The binder covered a surface made mostly of β-strands on the chaperone NapD from Thalassotalea. Valines and tyrosines gave this surface a largely nonpolar middle, with a short polar loop at one end and glutamates toward the other. The binder, an 88-residue helical miniprotein, laid its fourth helix along the strands, with its second helix alongside.

Target: MKATNSKQTNDGSTESTEYHVASFVAHITPQQTNAFSQEIEAQHGAQVHAVSNDGKVVFTIEAQHQKHIAFVVEQFRNFIGLYSLSPVYHQFLTEE

Starting binder: MNDLVKEIIEIFLNGKDEKDYKVVMSLLAEYARENSDEAVKEAYRQIAEYAEENFGEDDEDVFLLLALLRIVITLILKIRRRRERRRR

Here is the predicted structure of the unmutated complex.
Amino acid sequence: MKATNSKQTNDGSTESTEYHVASFVAHITPQQTNAFSQEIEAQHGAQVHAVSNDGKVVFTIEAQHQKHIAFVVEQFRNFIGLYSLSPVYHQFLTEE
Amino acid sequence: MNDLVKEIIEIFLNGKDEKDYKVVMSLLAEYARENSDEAVKEAYRQIAEYAEENFGEDDEDVFLLLALLRIVITLILKIRRRRERRRR
């Protein structure tokens, strides 16, 4: 999923508060775009920002843990009609 | 127009797939580390203005890339503001 897993979390933790943001582009059949977008919007911290007529969806996930982002991504990887799901930006902050 | 804006525009003109999106976002993130919030917003404005002048308004790939740029800039600035406020 992510090109480089575990660089940010080598044993599951900093003990301090984290804030993660990630941005994605999905390409899905146009017939499923509305359903996909609705289900993304139902995920905690997720938001759809743009949808194209040819089935591309831009969305973000904001979370306190990378595991939530990974969980959401893995839930949607097998969405019916999905051609691709690509992360395009990820950053996190450790608040100490 | 600064060199970063020109480079992003060149990528717009030559590619528009997912790997090009990542390159654009990496360039933007690096620019944001070296420049103020206002400079980052101005870079977006220049890119958007160029796109509006040089592409049709119904170009779906341009629409999507501009939306992506705007959203990623928002995320970059959120991270920066949080980092600055939470001096701990």
């Amino acid at each position: 999923m992510k090109a480089t897993n575990s660089k940010q979390t080598n044993d599951g933790s900093t003990e301090s508060t984290e804030y993660h943001v990630a941005s994605f582009v999905a390409h899905i059949t146009p017939q499923q775009t509305n359903a996909f977008s609705q289900e993304i919007e139902a995920q905690h911290g997720a938001q759809v920002h743009a949808v194209s007529n040819d089935g591309k969806v831009v969305f973000t996930i904001e979370a306190q843990h990378q595991k939530h982002i990974a969980f959401v991504v893995e839930q949607f990887r097998n969405f019916i009609g999905l051609y691709s799901l690509s992360p395009v930006y990820h950053q996190f902050l450790t608040e100490e | 127009m600064n060199d970063l804006v020109k480079e992003i525009i060149e990528i717009f003109l030559n590619g528009k797939d997912e790997k090009d999106y990542k390159v654009v976002m990496s360039l933007l993130a690096e620019y944001a580390r070296e420049n103020s919030d206002e400079a980052v917003k101005e870079a977006y404005r220049q890119i958007a203005e160029y796109a509006e002048e040089n592409f049709g308004e119904d170009d779906e790939d341009v629409f999507l890339l501009l939306a992506l740029l705007r959203i990623v800039i928002t995320l970059i600035l959120k991270i920066r503001r949080r980092r600055e406020r939470r001096r701990r």

All structures and effects on binding described here came from computational prediction, not from measurement. Each variant was made from, and compared with, the best design up to that point, called the parent. Replacements always refer to the binder.

## Glu60Arg

Glu60Arg was predicted to be damaging. The glutamate had rested against target Ser52 and Asn53, hydrogen bonding to both the side chain and backbone of Asn53. Arginine gave this up and only grazed target Asp54, while binder Phe63 lost contact with target Ala50. A charge opposite to that of Asp54 apparently could not make up for the lost hydrogen bonds.

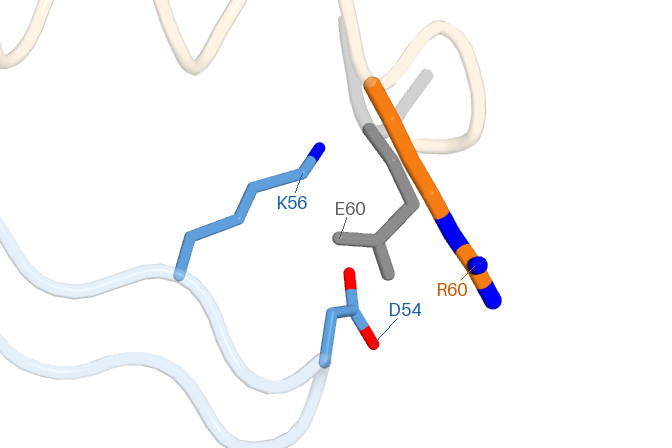
Glu60Arg near target Asp54 and Lys56, with the old binder laid onto the new pose, the old side chain in gray, the new in orange and target residues in blue. Only one of the repeated predictions is pictured each time, with dashes for its possible hydrogen bonds; the text follows the consensus of the predictions, so the two can differ.

## Phe63Gln

Computed binding held about level with Phe63Gln. The ring had lain against target Ala50, whereas glutamine found no lasting partner, suggesting that this small nonpolar contact contributed little. The starting design remained the parent.

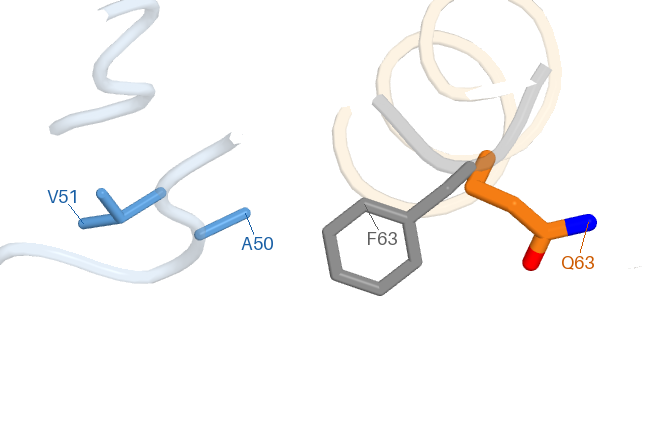
Phe63Gln beside target Ala50 and Val51.

## Leu64Val

With Leu64Val, computed binding went up. Leucine had touched target Ala50, Lys56 and Val58, and the shorter valine kept only Lys56. Elsewhere, binder Phe63 reached target Ser52 and binder Arg86 hydrogen bonded to the backbone of target Thr94, although binder Arg83 slipped from target Leu93. The smaller side chain may have let the helix settle better along its length. This variant became the parent.

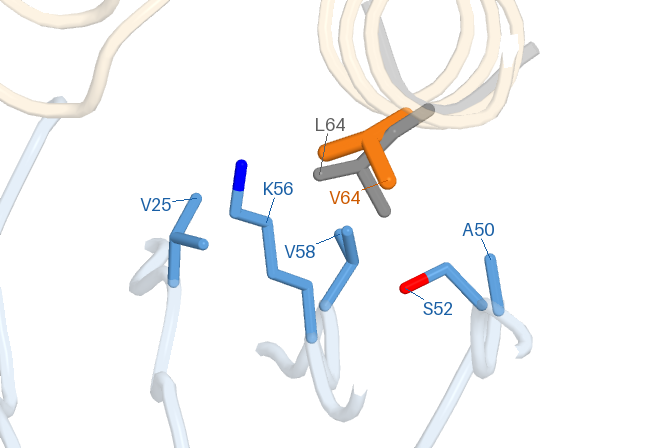
Leu64Val among target Val25, Ala50, Ser52, Lys56 and Val58.

## Glu60Asp

Glu60Asp was predicted to be tolerated, but brought no clear gain and was not kept. Aspartate preserved the contacts with target Ser52, Asn53 and Asp54 and the hydrogen bond to the Asn53 backbone, losing the one to its side chain. Binder Tyr21 gained a hydrogen bond to target Lys56, and binder Val64 met target Val25. A shorter carboxylate seemed sufficient to engage the loop.

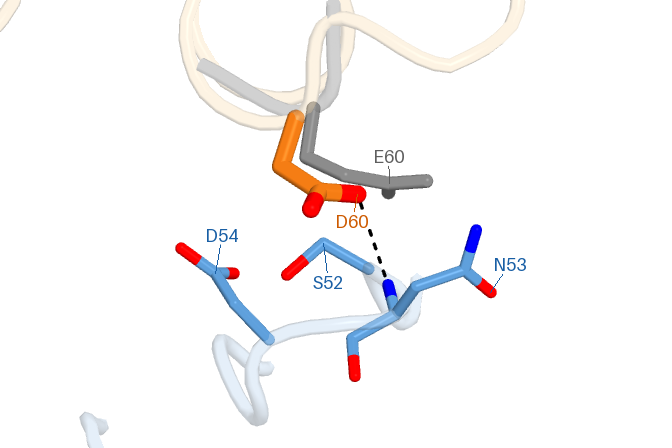
Glu60Asp with target Ser52, Asn53 and Asp54.

## Val72Trp

Computed binding went down sharply with Val72Trp. Like valine, tryptophan pressed against target Tyr89, and it even added a hydrogen bond to it. However, binder Ile76 lost Tyr89 and binder Ile79 lost target Val21. The bulky indole probably propped the helix away from the strands, costing more than the new bond supplied.

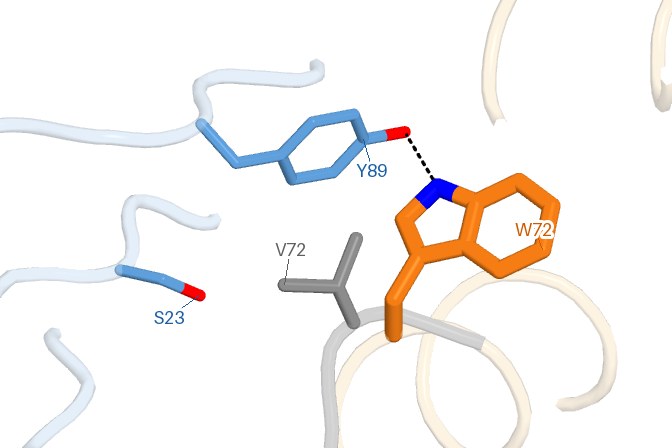
Val72Trp near target Ser23 and Tyr89.

## Tyr21Trp + Lys78Asn + Arg82Asn

Tyr21Trp + Lys78Asn + Arg82Asn was predicted to be severely damaging. Tryptophan retained the tyrosine's contacts with target Val25 and Val88 and added target Lys56. Neither asparagine held on to the target, so the salt bridges from Lys78 to target Glu62 and from Arg82 to target Glu95 vanished, as did the contact of Arg82 with target Tyr19. Binder Leu75 and Ile79 also lost nonpolar contacts. Removing the long, positive side chains was a plausible cause, though no replacement was tested alone.

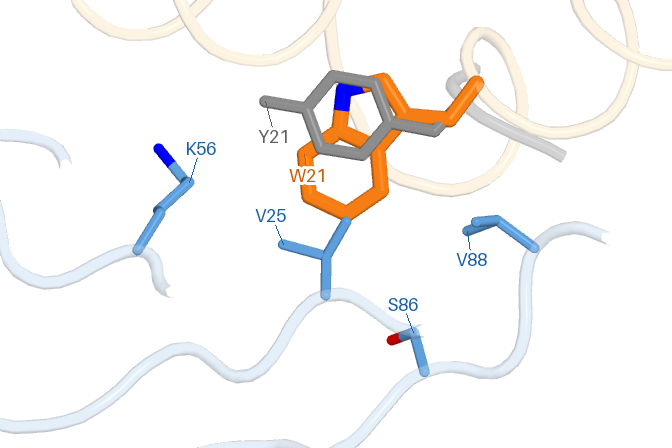
Tyr21Trp with target Val25, Lys56, Ser86 and Val88.

## Ile71Val + Arg83Leu + Arg86Leu

The combination Ile71Val + Arg83Leu + Arg86Leu was predicted to be advantageous. Val71 lay against target His49, as isoleucine had, and position 83 was only loosely in touch with the target before and after. Leu86 rested on target Glu95, giving up the arginine's contact with target Leu93 and its hydrogen bond to the backbone of target Thr94. Binder Tyr21 gained a hydrogen bond to target Lys56.

Leucine favors helices, and removing arginines may have eased repulsion within the binder's very basic tail, but the contacts did not single out a cause. All three replacements passed into the new parent.

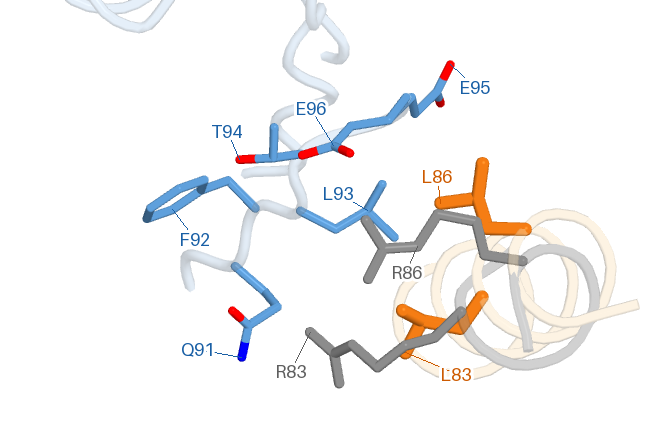
Arg83Leu and Arg86Leu beside the target stretch from Gln91 to Glu96.

## Ser26Gly + Ala29Gly + Glu60Asp

Ser26Gly + Ala29Gly + Glu60Asp left computed binding about the same, and the parent stood. Ser26 had no stable target contact and Ala29 had merely brushed target Tyr89, so the glycines removed little. Binder Met25 now reached Tyr89. Aspartate again kept the hydrogen bond to the backbone of target Asn53 but not to its side chain.

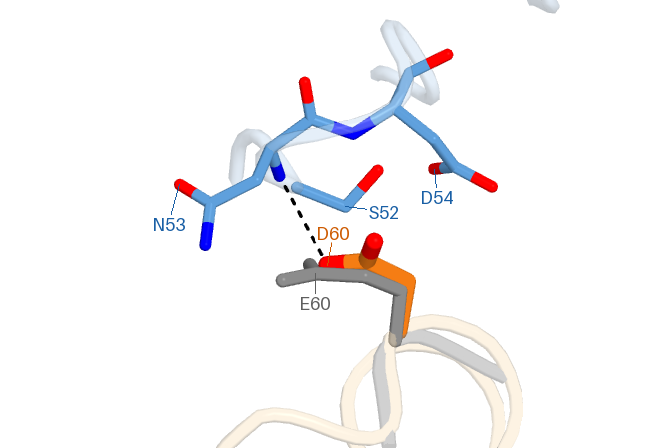
Glu60Asp at target Ser52, Asn53 and Asp54.

## Leu75Ile

Computed binding went down with Leu75Ile. Leucine had nestled among target Val21, Ala22, Thr60 and Tyr89. Isoleucine kept only Val21 and Tyr89, and binder Ile79 lost Val21. Because the two side chains are isomers, shape was the likely reason: isoleucine branches nearer the backbone and appeared to fill this site less well.

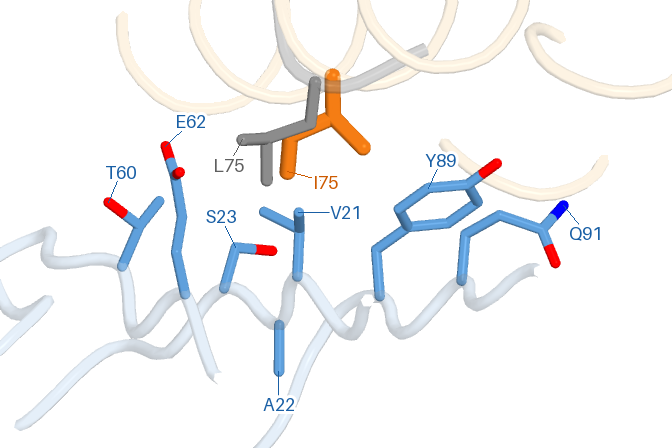
Leu75Ile amid target Val21, Ala22, Ser23, Thr60, Glu62, Tyr89 and Gln91.

## Ile79Val

Ile79Val was predicted to be tolerated. Valine met the same target residues as isoleucine, namely Tyr19, Val21, Gln91 and Leu93, so the extra carbon seemed dispensable. With no clear gain, the parent kept isoleucine.

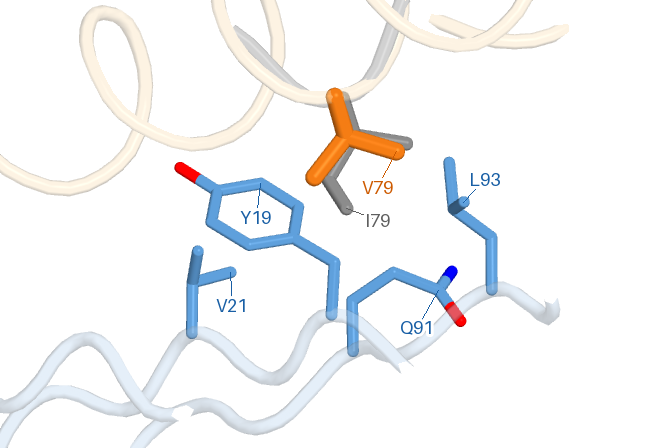
Ile79Val with target Tyr19, Val21, Gln91 and Leu93.

## Ile76Gln

The replacement Ile76Gln was predicted to be damaging. Nonpolar contact with target Tyr89 gave way to a hydrogen bond with the same residue, and binder Met25 came to rest against it. Glutamine can hydrogen bond equally well with water, so its new bond probably repaid less than isoleucine had gained by covering the ring.

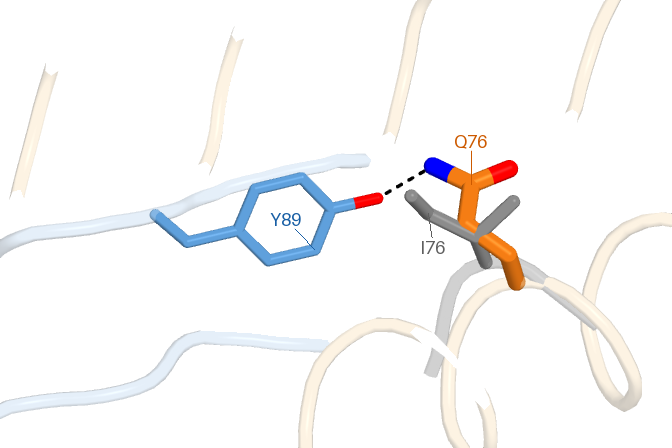
Ile76Gln beside target Tyr89.

## Ser26Gly

On its own, Ser26Gly made no clear difference to computed binding and was not adopted. Neither serine nor glycine engaged the target consistently, which fitted a position outside the interface.

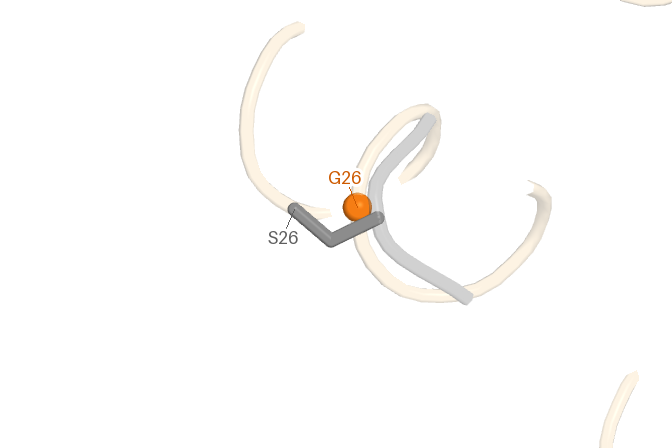
Ser26Gly, with no target residue close enough to be drawn.

## Lys22Val + Ala29Met + Glu60Asp

For Lys22Val + Ala29Met + Glu60Asp, computed binding went down. Position 22 only skimmed target Pro87 and Val88 with either side chain, while methionine made firmer contact with target Tyr89 than alanine had. Aspartate hydrogen bonded to the backbone of target Asn53 and Asp54, but binder Tyr21 lost its bond to target Lys56. Since Glu60Asp had been tolerated before, the changes in the second helix were the likelier cause, although they could not be separated.

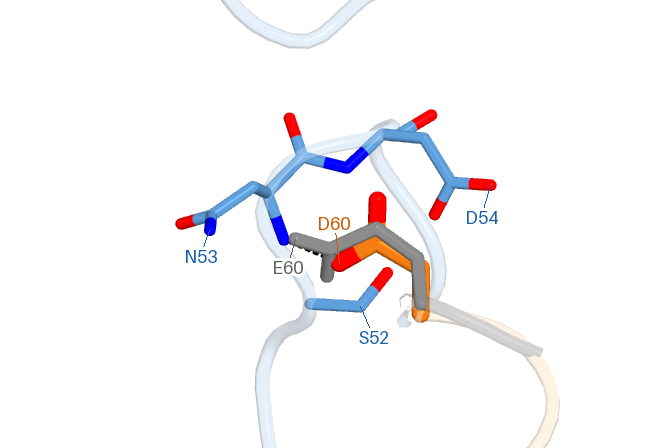
Glu60Asp against target Ser52, Asn53 and Asp54.

## Glu60Lys + Asp61Glu + Val64Pro

Glu60Lys + Asp61Glu + Val64Pro sent computed binding steeply down. Lysine still touched target Asn53 and Asp54 but lacked the glutamate's hydrogen bonds, much as arginine had. Glu61 failed to keep the aspartate's salt bridge to target Lys56, and binder Tyr21 lost its hydrogen bond to that lysine. Proline still touched Lys56 but, having no backbone amide hydrogen, may have distorted the helix. Any of the three could have contributed.

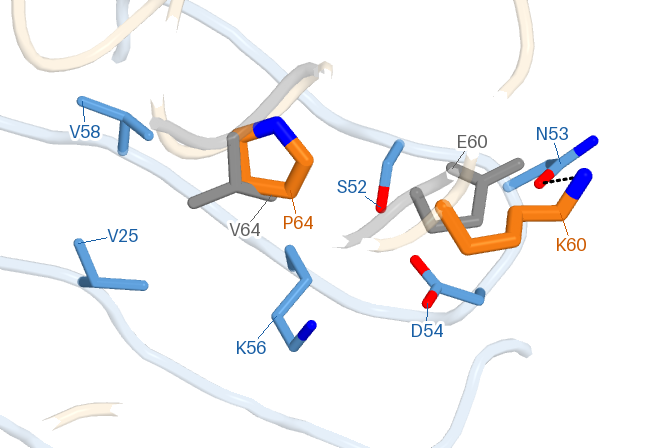
Glu60Lys and Val64Pro with target Val25, Ser52, Asn53, Asp54, Lys56 and Val58.

## Glu7Lys

The charge reversal Glu7Lys was predicted to be tolerated, and the parent was unchanged. This position lay in the first helix, where neither side chain had a regular partner on the target.

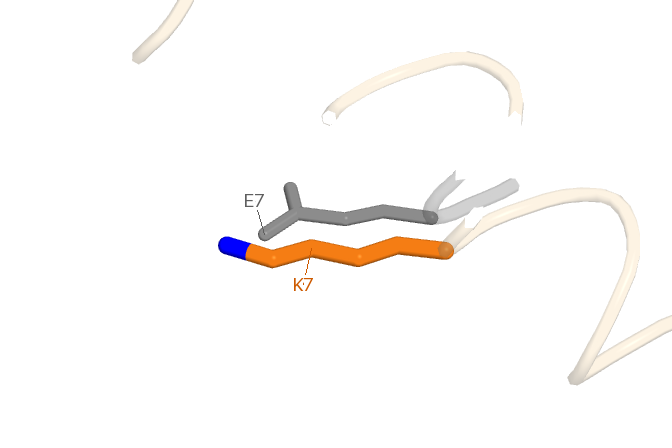
Glu7Lys, with no target residue near enough to be shown.

## Asp3Glu + Val40Ala + Glu60Asp

Asp3Glu + Val40Ala + Glu60Asp was predicted to be damaging. Positions 3 and 40, in the first and third helices, made no stable target contact before or after. Aspartate exchanged the hydrogen bond with the side chain of target Asn53 for one with the backbone of target Asp54. These contacts did not explain the decline; the smaller alanine might have loosened the binder's own fold.

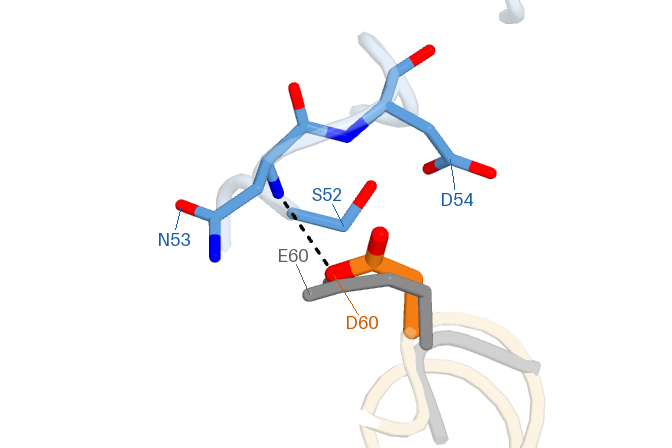
Glu60Asp next to target Ser52, Asn53 and Asp54.

## Phe63Ile + Ile79Val + Arg82Glu

Computed binding went down markedly with Phe63Ile + Ile79Val + Arg82Glu. Ile63 lost the ring's contacts with target Ala50 and Ser52, and Val79 kept target Gln91 and Leu93 but lost target Tyr19 and Val21. Glu82 still touched Tyr19 and reached Leu93, but put a negative charge beside target Glu95, where arginine had formed a salt bridge. Ile79Val alone had been tolerated, as had glutamine at 63, making this repulsion the leading suspect, though it was not isolated.

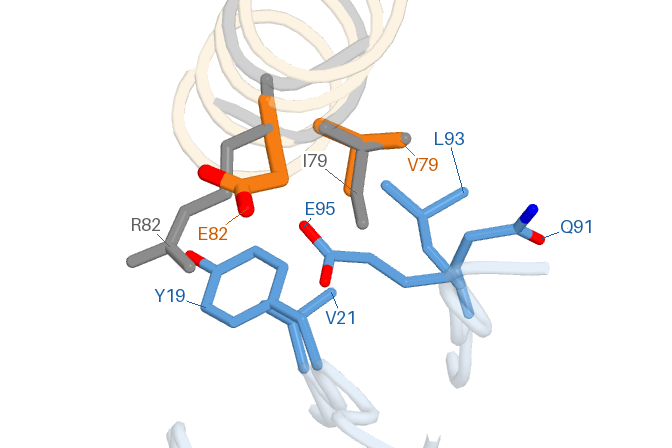
Ile79Val and Arg82Glu with target Tyr19, Val21, Gln91, Leu93 and Glu95.

## What the NapD surface favored

The best design carried Leu64Val + Ile71Val + Arg83Leu + Arg86Leu. Its computed binding was far above that of the starting design, and its interface was predicted with confidence.

Final binder: MNDLVKEIIEIFLNGKDEKDYKVVMSLLAEYARENSDEAVKEAYRQIAEYAEENFGEDDEDVFVLLALLRVVITLILKIRRRLERLRR

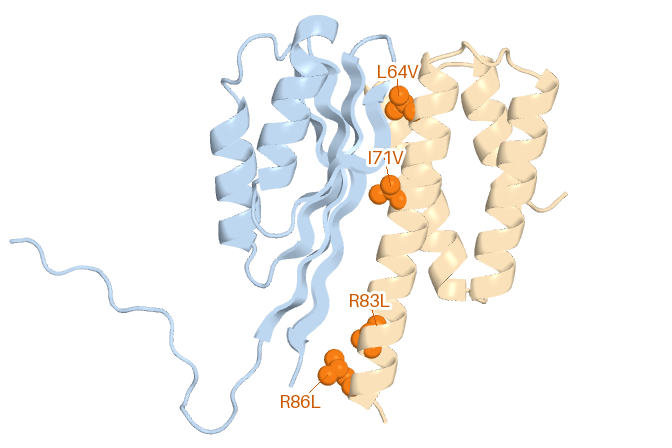
The whole final complex, with the target in pale blue, the binder in pale orange and the side chains that differ from the start as orange spheres.

The predictions favored modestly sized nonpolar side chains along the fourth helix: valine at 64 against target Lys56, valine at 72 and isoleucine at 76 against target Tyr89, leucine at 75 among target Val21, Ala22, Thr60 and Tyr89, and isoleucine or valine at 79 by target Tyr19 and Val21. Binder Leu68, Tyr21 and Met25 covered the neighboring target valines. Valine at 71 and leucines at 83 and 86 were favored as a group.

Polar contacts flanked this middle. At the loop, the predictions preferred glutamate or aspartate at 60, hydrogen bonded to target Asn53 despite the nearby Asp54. They also supported keeping binder Asp61, Lys78 and Arg82 paired with target Lys56, Glu62 and Glu95, respectively, although these were changed only in combinations.

The choices to avoid, on these predictions, were a positive residue at 60, a bulky ring at 72, isoleucine at 75 and glutamine at 76, and less certainly proline at 64 or loss of the positive charges at 78 and 82. Around target Tyr89, a close nonpolar fit was favored over an added hydrogen bond.